The target is a LysR family transcriptional regulator from Clavibacter.

Target sequence: MKISHQRHFVVAAEVLHLPKAADQLGISRAKLASSIRAIEEHYGRAVFDPQSTETRLTKTGRLAYEEALEELAKPSTPPEAPKPPAGGKAKASKGQGRAPVVKGQPKPYKRTQGR

Starting binder sequence: SHESEAYRRRRIRVLAEHAARYFNIAKRILEEGSPDAIERAEFFLELLERTLRKLERAGARREAERARRMVKELKKLIAEAKRRKRAREAAASQ

Computed backbone of the complex, before any changes:
């Protein structure tokens, strides 16, 4: 999953209309779809609801959006001292291969897009 | 109707929160000053400008005015960052 995929995805999530998002990004619809697929492969789940005719984020899509914003805020090549060899720290946090679901927490929006 | 108004106001509140978030992220990026900071901040400026247009289309005058001020300020900060980058590169080549 590349930074460009995250940039494309964030714009798609802002526009919530994939053809318009592709036009505004200046890329083909196929290229936007490829970027979204790369995001979905990373999270192991759909980020837009495949059953909806409207473009809507899934729960995983909202998580991916939040993480994309944080990742896009970071420098891509920090020239700093290496962090401790963090065998279990950072790698494990991403990897369990699961969406981070907080147990017992109600979903803040069951909703609708009302907008 | 009243319900329709409640949905509109909630949507406007969310848009305003997004605008502030994009602005604050971009400011943090520029304060950090890494080699790609300007490029990353410009992306968040684009997101902020998209949010401003949504606020304008929603008729959210106060929120749109605040977002416009954020856009203006962020553009100034980016221009300043570009000048500082140029000055550093010029000094480094001497």
């Amino acid at each position: 999953m590349k930074i460009s995929h995250q940039r494309h995805f964030v714009v798609a999530a802002e526009v919530l209309h994939l053809p318009k998002a592709a036009d505004q990004l200046g890329i083909s619809r196929a290229k936007l779809a490829s970027s979204i697929r790369a995001i979905e492969e990373h999270y192991g789940r759909a980020v837009f609801d495949p059953q909806s005719t409207e473009t809507r984020l899934t729960k995983t899509g909202r998580l991916a959006y939040e993480e994309a914003l944080e990742e896009l805020a970071k420098p891509s090549t920090p020239p700093e001292a290496p962090k401790p060899p963090a065998g279990g720290k950072a790698k494990a946090s991403k990897g369990q291969g699961r969406a981070p679901v907080v147990k017992g927490q109600p979903k803040p929006y069951k909703r609708t897009q009302g907008r | 109707s009243h319900e329709s108004e409640a949905y509109r106001r909630r949507r406007i509140r969310v848009l305003a929160e997004h605008a502030a978030r994009y602005f604050n992220i971009a400011k943090r990026i520029l304060e950090e000053g890494s080699p790609d900071a300007i490029e990353r901040a410009e992306f968040f400026l684009e997101l902020l400008e998209r949010t401003l247009r949504k606020l304008e289309r929603a008729g959210a005058r106060r929120e749109a005015e605040r977002a416009r001020r954020m856009v203006k300020e962020l553009k100034k900060l980016i221009a300043e960052a570009k000048r500082r980058k140029r000055a550093r590169e010029a000094a480094a080549s001497q």

Every structure here, and every gain, loss or tie, is a computational estimate rather than a measurement.

What happens when the starting binder takes the changes V14L+S34G+P35E+K54E? The design comes out ahead in the prediction and becomes the parent sequence, on which further changes are made. In the binder's loop, G34 gives up the serine's packing on target P75, while E35 grazes target P75, S76 and P78. On the second helix, K54 loses its salt bridge and backbone hydrogen bond to target E14, but as the pose shifts, binder H18 takes up hydrogen bonding and packing there. Binder L14 has no steady contact, and no single change can be credited.

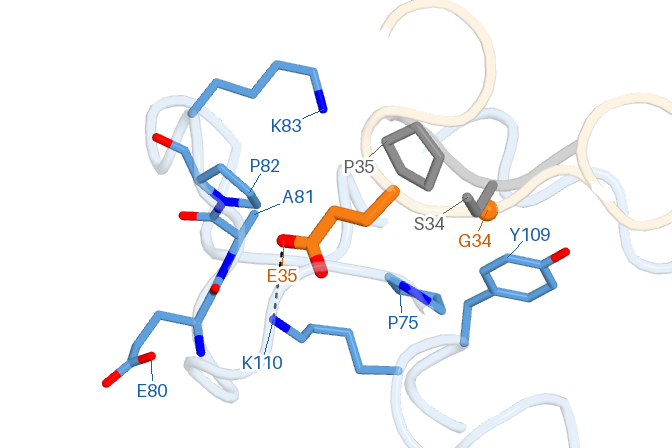
P35E and S34G near target P75, E80 and A81, with the old binder laid onto the new pose, old side chains gray, new ones orange and target residues blue. The close-ups each come from a single predicted structure, whose polar contacts are dashed; the description keeps to bonds found in a majority of the models.

How does Y22M+D36N+R88A fare? It is expected to be a much weaker binder. Y22, on the binder's first helix, hydrogen bonds to target E14 and Y65 and packs against both and L69. Methionine, with neither ring nor hydroxyl, keeps only the packing on E14, a plausible source of the loss. However, binder H18 also loses its hydrogen bond, and A88 drops the arginine's contact with target S93.

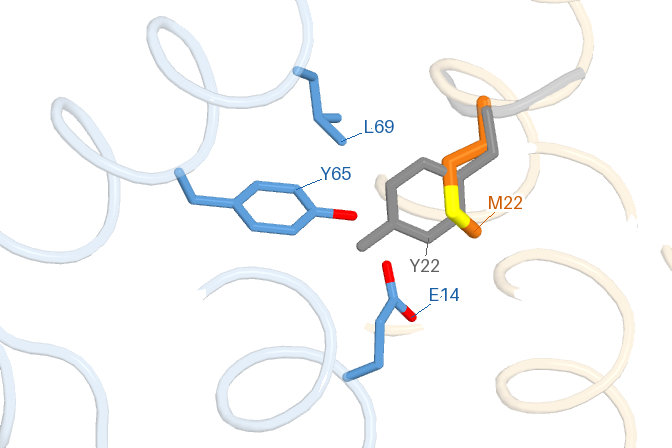
Y22M beside target E14, Y65 and L69, with the old binder laid onto the new pose.

What about E35K+T51F+R88K? This falls far behind in the prediction. On the binder's second helix, T51 hydrogen bonds to target E14, whereas phenylalanine can only pack against it. Binder H18 loses its hold on E14 too, suggesting a cost for depriving this carboxylate of polar partners. Neither new lysine keeps its predecessor's contacts, so the blame may be shared.

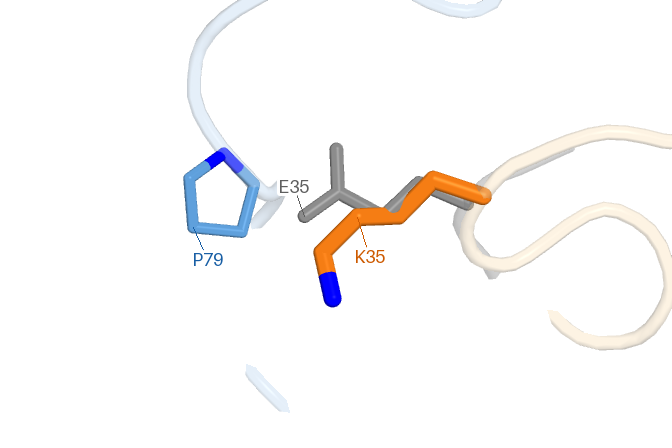
E35K and target P79, with the old binder overlaid on the new pose.

What does R50N do alone? It gives a weaker predicted binder. On the second helix, both arginine and asparagine hydrogen bond to target Q24, but only the longer arginine packs on target V11. Its reach probably matters, and perhaps its positive charge near target E14.

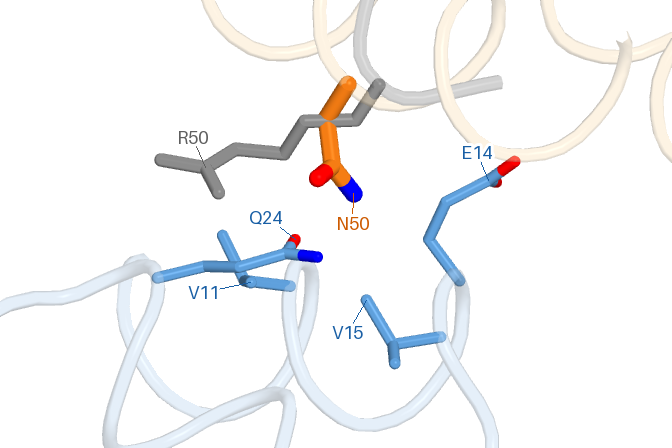
R50N among target V11, E14, V15 and Q24.

Where does H18R+E39D+R40Q land? It comes out ahead in the prediction, in a different pose, and becomes the parent sequence. Binder E39 has no steady contact, but D39 forms a salt bridge with target R7. Next door, R40's hydrogen bond to the target's A73 backbone and packing on K74 and P75 give way to Q40's hydrogen bonds to the L72 and K74 backbone. Glutamine's amide suits the exposed backbone where a target helix ends. Binder R18 packs on target E14 without the histidine's hydrogen bond, and the contribution of each change is unresolved.

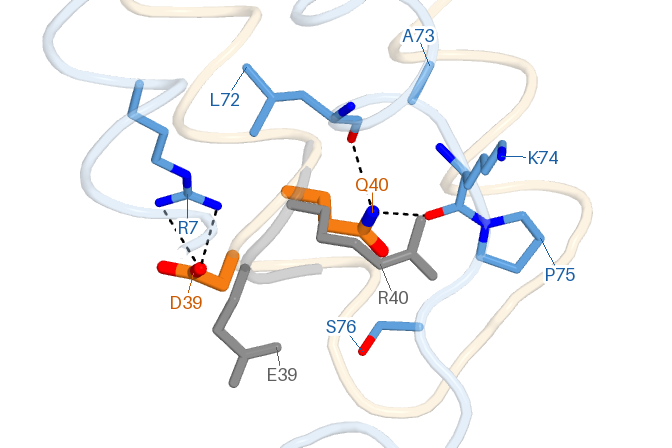
R40Q and E39D with target R7 and the stretch from L72 to S76.

And if this parent receives R18H+G34L+F43L? Predicted binding is much weaker, and no reliable pose emerges. In the parent, binder F43 spans target R7, V11 and L72, a patch that the smaller leucine may fill poorly. The design also removes the R18 side chain that packs on target E14, and replaces a flexible loop glycine near target S76, so the cause is uncertain.

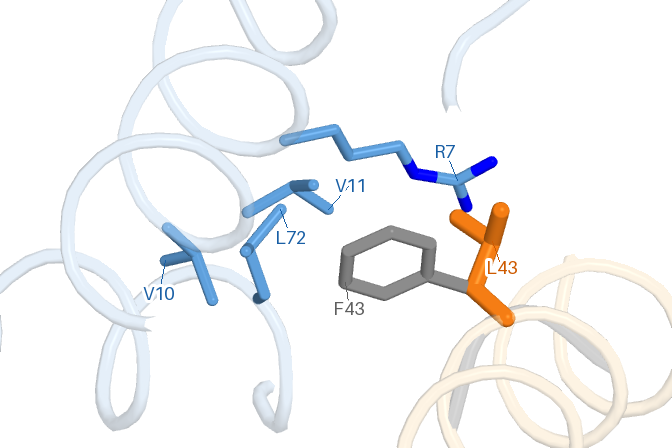
F43L with target R7, V10, V11 and L72, the variant laid onto the parent's pose.

What is the effect of E3M? It comes out level in the prediction, and the parent stays. Near the start of the binder's first helix, neither glutamate nor methionine steadily touches the target, which fits the tie.

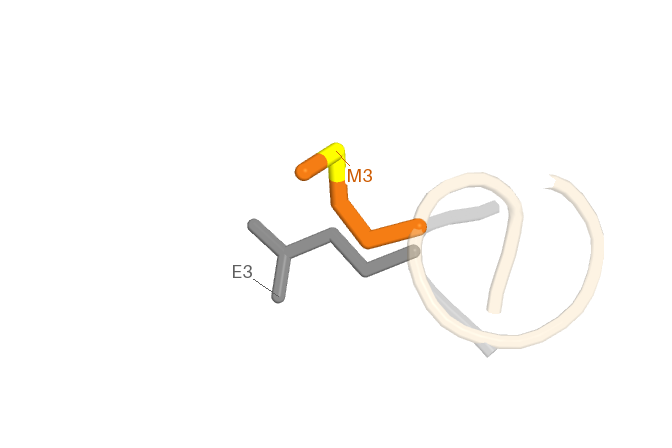
E3M, with the old binder laid onto the new pose and no target residue close enough to draw.

How does R18K+R28K+E35R+Q40E compare? It lands far behind in the prediction, without a dependable pose. Glutamate matches the shape of binder Q40 but cannot donate hydrogen bonds to backbone carbonyls, which may undo the grip on target L72 and K74. The other changes disturb binder contacts with target E14, A73 and P78 and could also contribute.

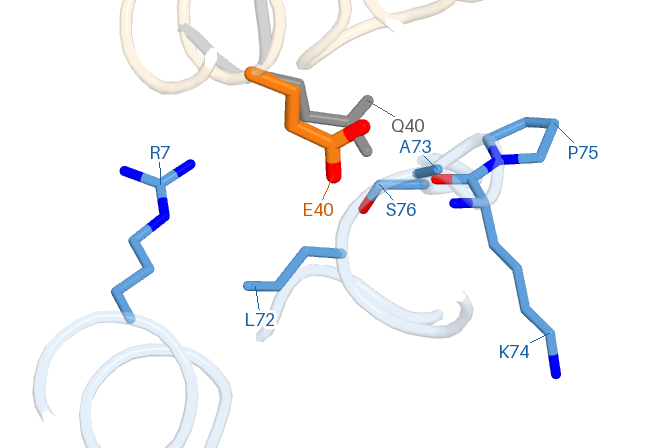
Q40E near target R7, L72 and K74, with the variant placed on the parent's pose.

What comes of shortening side chains with I29V+E32D+L47V? The expected result is a far weaker binder, whose placement is uncertain. In the parent, binder I29 rests on target A73, L47 rests on target V10, and E32 brushes target P75. Small nonpolar target residues offer little reach of their own, so shorter partners may leave gaps.

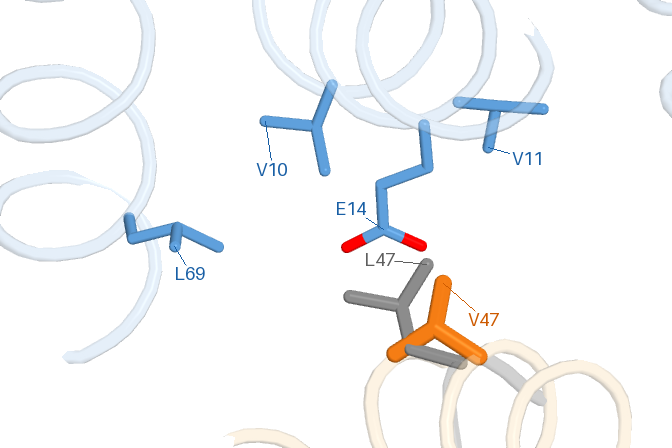
L47V facing target V10, V11, E14 and L69, with the variant laid onto the parent's pose.

What does the prediction make of Y22F+R28E+R50E? The design drops far behind, and no convincing complex forms. F22 lacks the hydroxyl that lets binder Y22 hydrogen bond to target E14 and Y65. R50, which in this parent forms a salt bridge with E14, becomes an acid likely to repel it. Either could be costly, while the effect of reversing binder R28's charge beside target A73 cannot be separated.

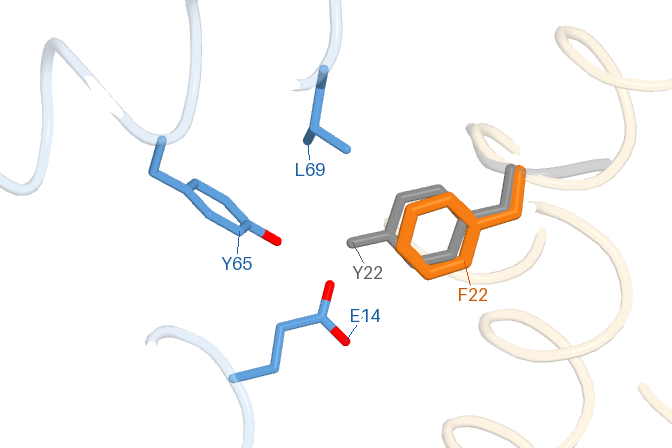
Y22F next to target E14, Y65 and L69, with the variant set on the parent's pose.

What does D36N do by itself? Expected binding is about unchanged, and the parent is retained. This binder loop residue trades packing on target S76 for packing on target P78, so its charge seems dispensable. That points to Y22M or R88A in the earlier design containing D36N, although the parent there was different.

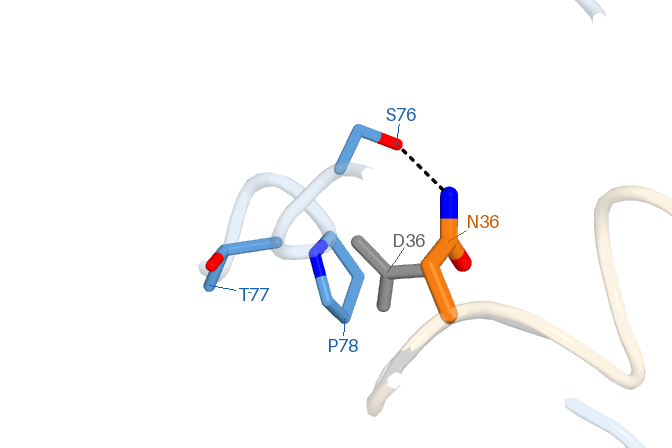
D36N alongside target S76, T77 and P78, with the old binder laid onto the new pose.

How about F43E alone? It is expected to bind far more weakly, and its pose cannot be trusted. The binder's ring covers target V11, L72 and the side chain of R7. Glutamate might in principle pair with that arginine, but it puts a charge against nonpolar surface. Because the change is isolated, this is good evidence that position 43 needs hydrophobic bulk.

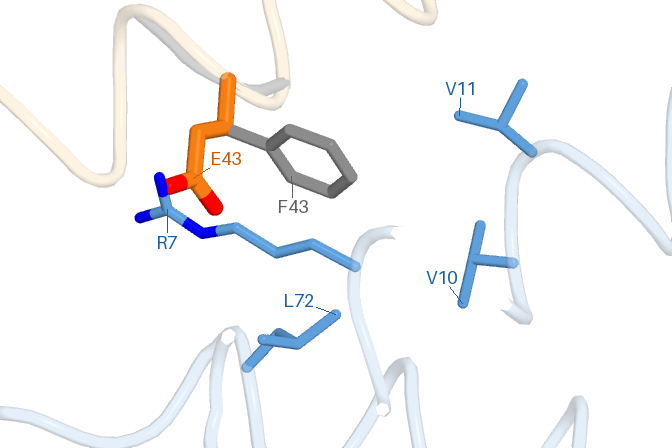
F43E amid target R7, V10, V11 and L72, with the variant laid onto the parent's pose.

Where does R18K+E32N+Q40I+F44Y end up? Far behind in the prediction, with no well-defined pose. Isoleucine at binder position 40 cannot make glutamine's hydrogen bonds to the target backbone, and Y44 adds a hydroxyl to a ring that packs on nonpolar target L72 and A73. Both are plausible costs, though the changes facing target E14 and P75 may matter too.

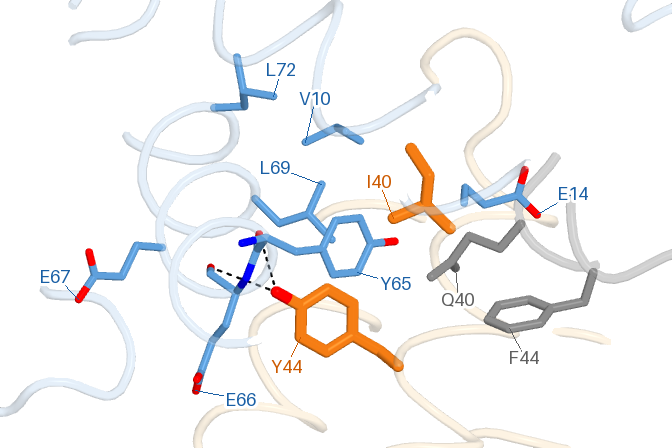
Q40I and F44Y, with target residues including V10, E14, Y65, L69 and L72.

What follows from Y22V+I25Y+E35Y+L47W? A much weaker binder is predicted, with no credible placement. Valine cannot reproduce binder Y22's hydrogen bonds to target E14 and Y65. Meanwhile, large rings replace binder I25, E35 and L47, which pack on target A73, P78 and V10, and they may crowd those contacts.

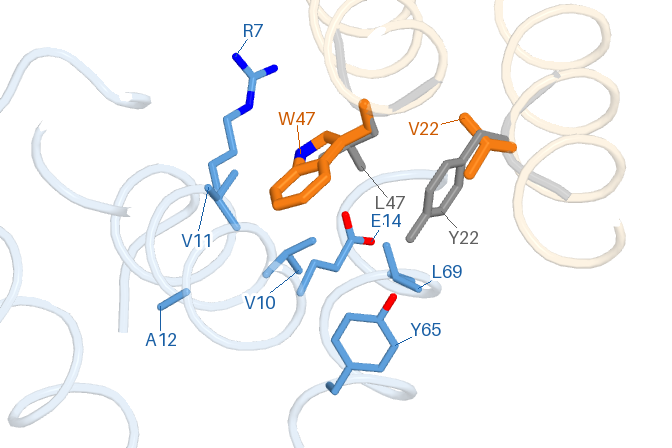
L47W and Y22V near target V10, E14, Y65 and L69, with the variant laid onto the parent's pose.

What happens with E46F? The design is expected to be a stronger binder and becomes the parent sequence. E46, on the binder's second helix, has no steady target contact, whereas phenylalanine packs on target V11 and Q24. Sitting one turn from binder F43, the ring probably helps by extending the hydrophobic cover over V11. Here the gain belongs to a single change.

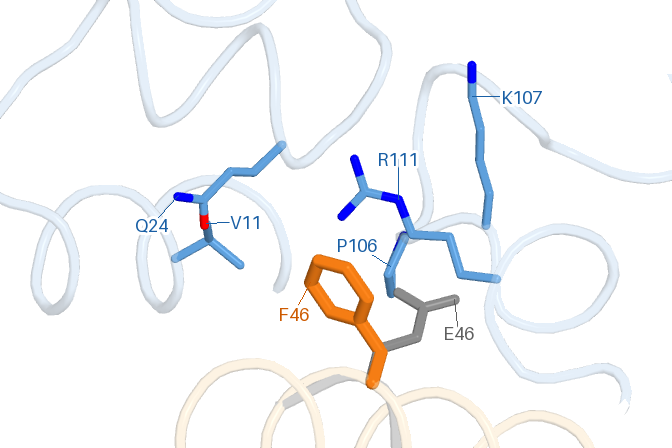
E46F by target V11 and Q24, with the old binder laid onto the new pose.

How does Q40L+E42M+K82R do against this parent? It comes out behind in the prediction. Binder L40 only skims target R7, L72, K74 and P75, where glutamine hydrogen bonds to the L72 and K74 backbone. Binder positions 42 and 82 have no steady contact before or after, so the lost hydrogen bonds are the likeliest explanation.

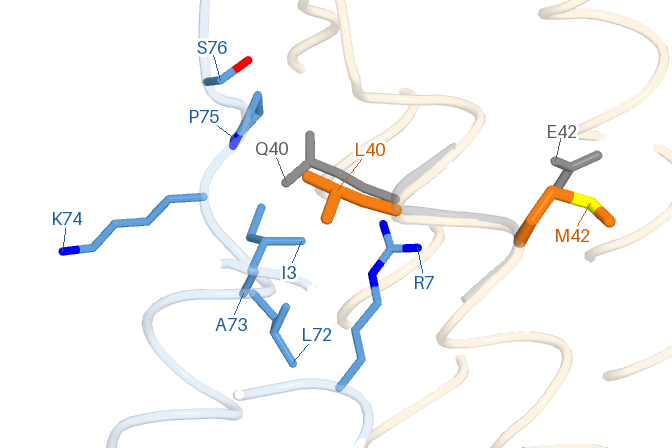
Q40L and E42M, with target I3, R7 and L72 through S76.

And R28A+E42D+F44E+L45A? This is expected to be a far weaker binder, and no reliable pose is found. Binder E44 puts a charge where phenylalanine packs on target L72 and A73, and A28 cannot keep the arginine's hydrogen bond to the A73 backbone. Binder positions 42 and 45 have no steady target contact in the parent, though changing them could affect the fold.

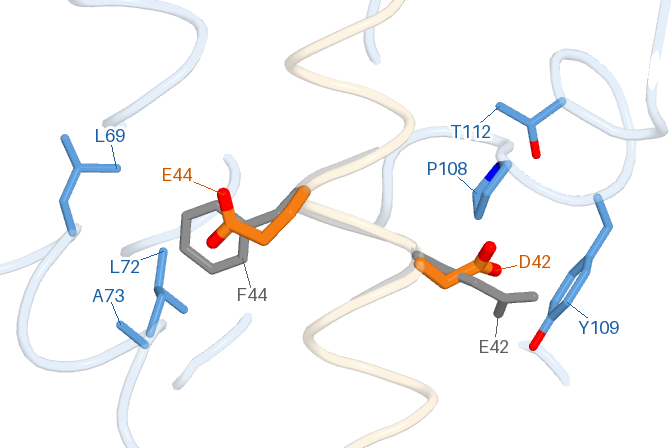
F44E and E42D near target L69, L72 and A73, with the variant laid onto the parent's pose.

The best design overall is therefore the one that adds E46F. It carries V14L+H18R+S34G+P35E+E39D+R40Q+E46F+K54E and comes out far ahead of the start in the prediction, with a confidently modelled interface.

Final binder sequence: SHESEAYRRRRIRLLAERAARYFNIAKRILEEGGEDAIDQAEFFLFLLERTLRELERAGARREAERARRMVKELKKLIAEAKRRKRAREAAASQ

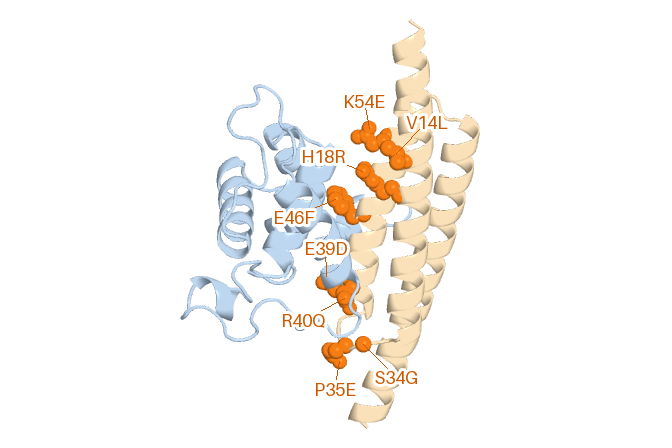
The whole final complex, with the target pale blue, the binder pale orange and side chains that differ from the start as orange spheres.

So what does this target want from a binder? The predictions favor a hydrophobic face on the binder's second helix: F43 against target R7, V11 and L72, F44 against L72 and A73, F46 against V11 and Q24, and L47 against V10. On the first helix, binder I25 and I29 cover target A73. Single changes support the rings at 43 and 46, while the other choices rest on contacts and combined changes.

Around that face, the predictions favor matched polar partners. Target E14 takes salt bridges from binder R18 and R50 and a hydrogen bond from Y22, which also bonds to target Y65. Binder D39 pairs with target R7, binder R21 with target E66, and binder Q40 and R28 hydrogen bond to the target backbone from L72 to K74. Binder positions 3 and 36 tolerate the changes tried alone. The things to avoid are acids at 43 or 44, shorter side chains at packing positions, a short or negative residue at 50, and replacements for Y22 or Q40 that cannot donate their hydrogen bonds.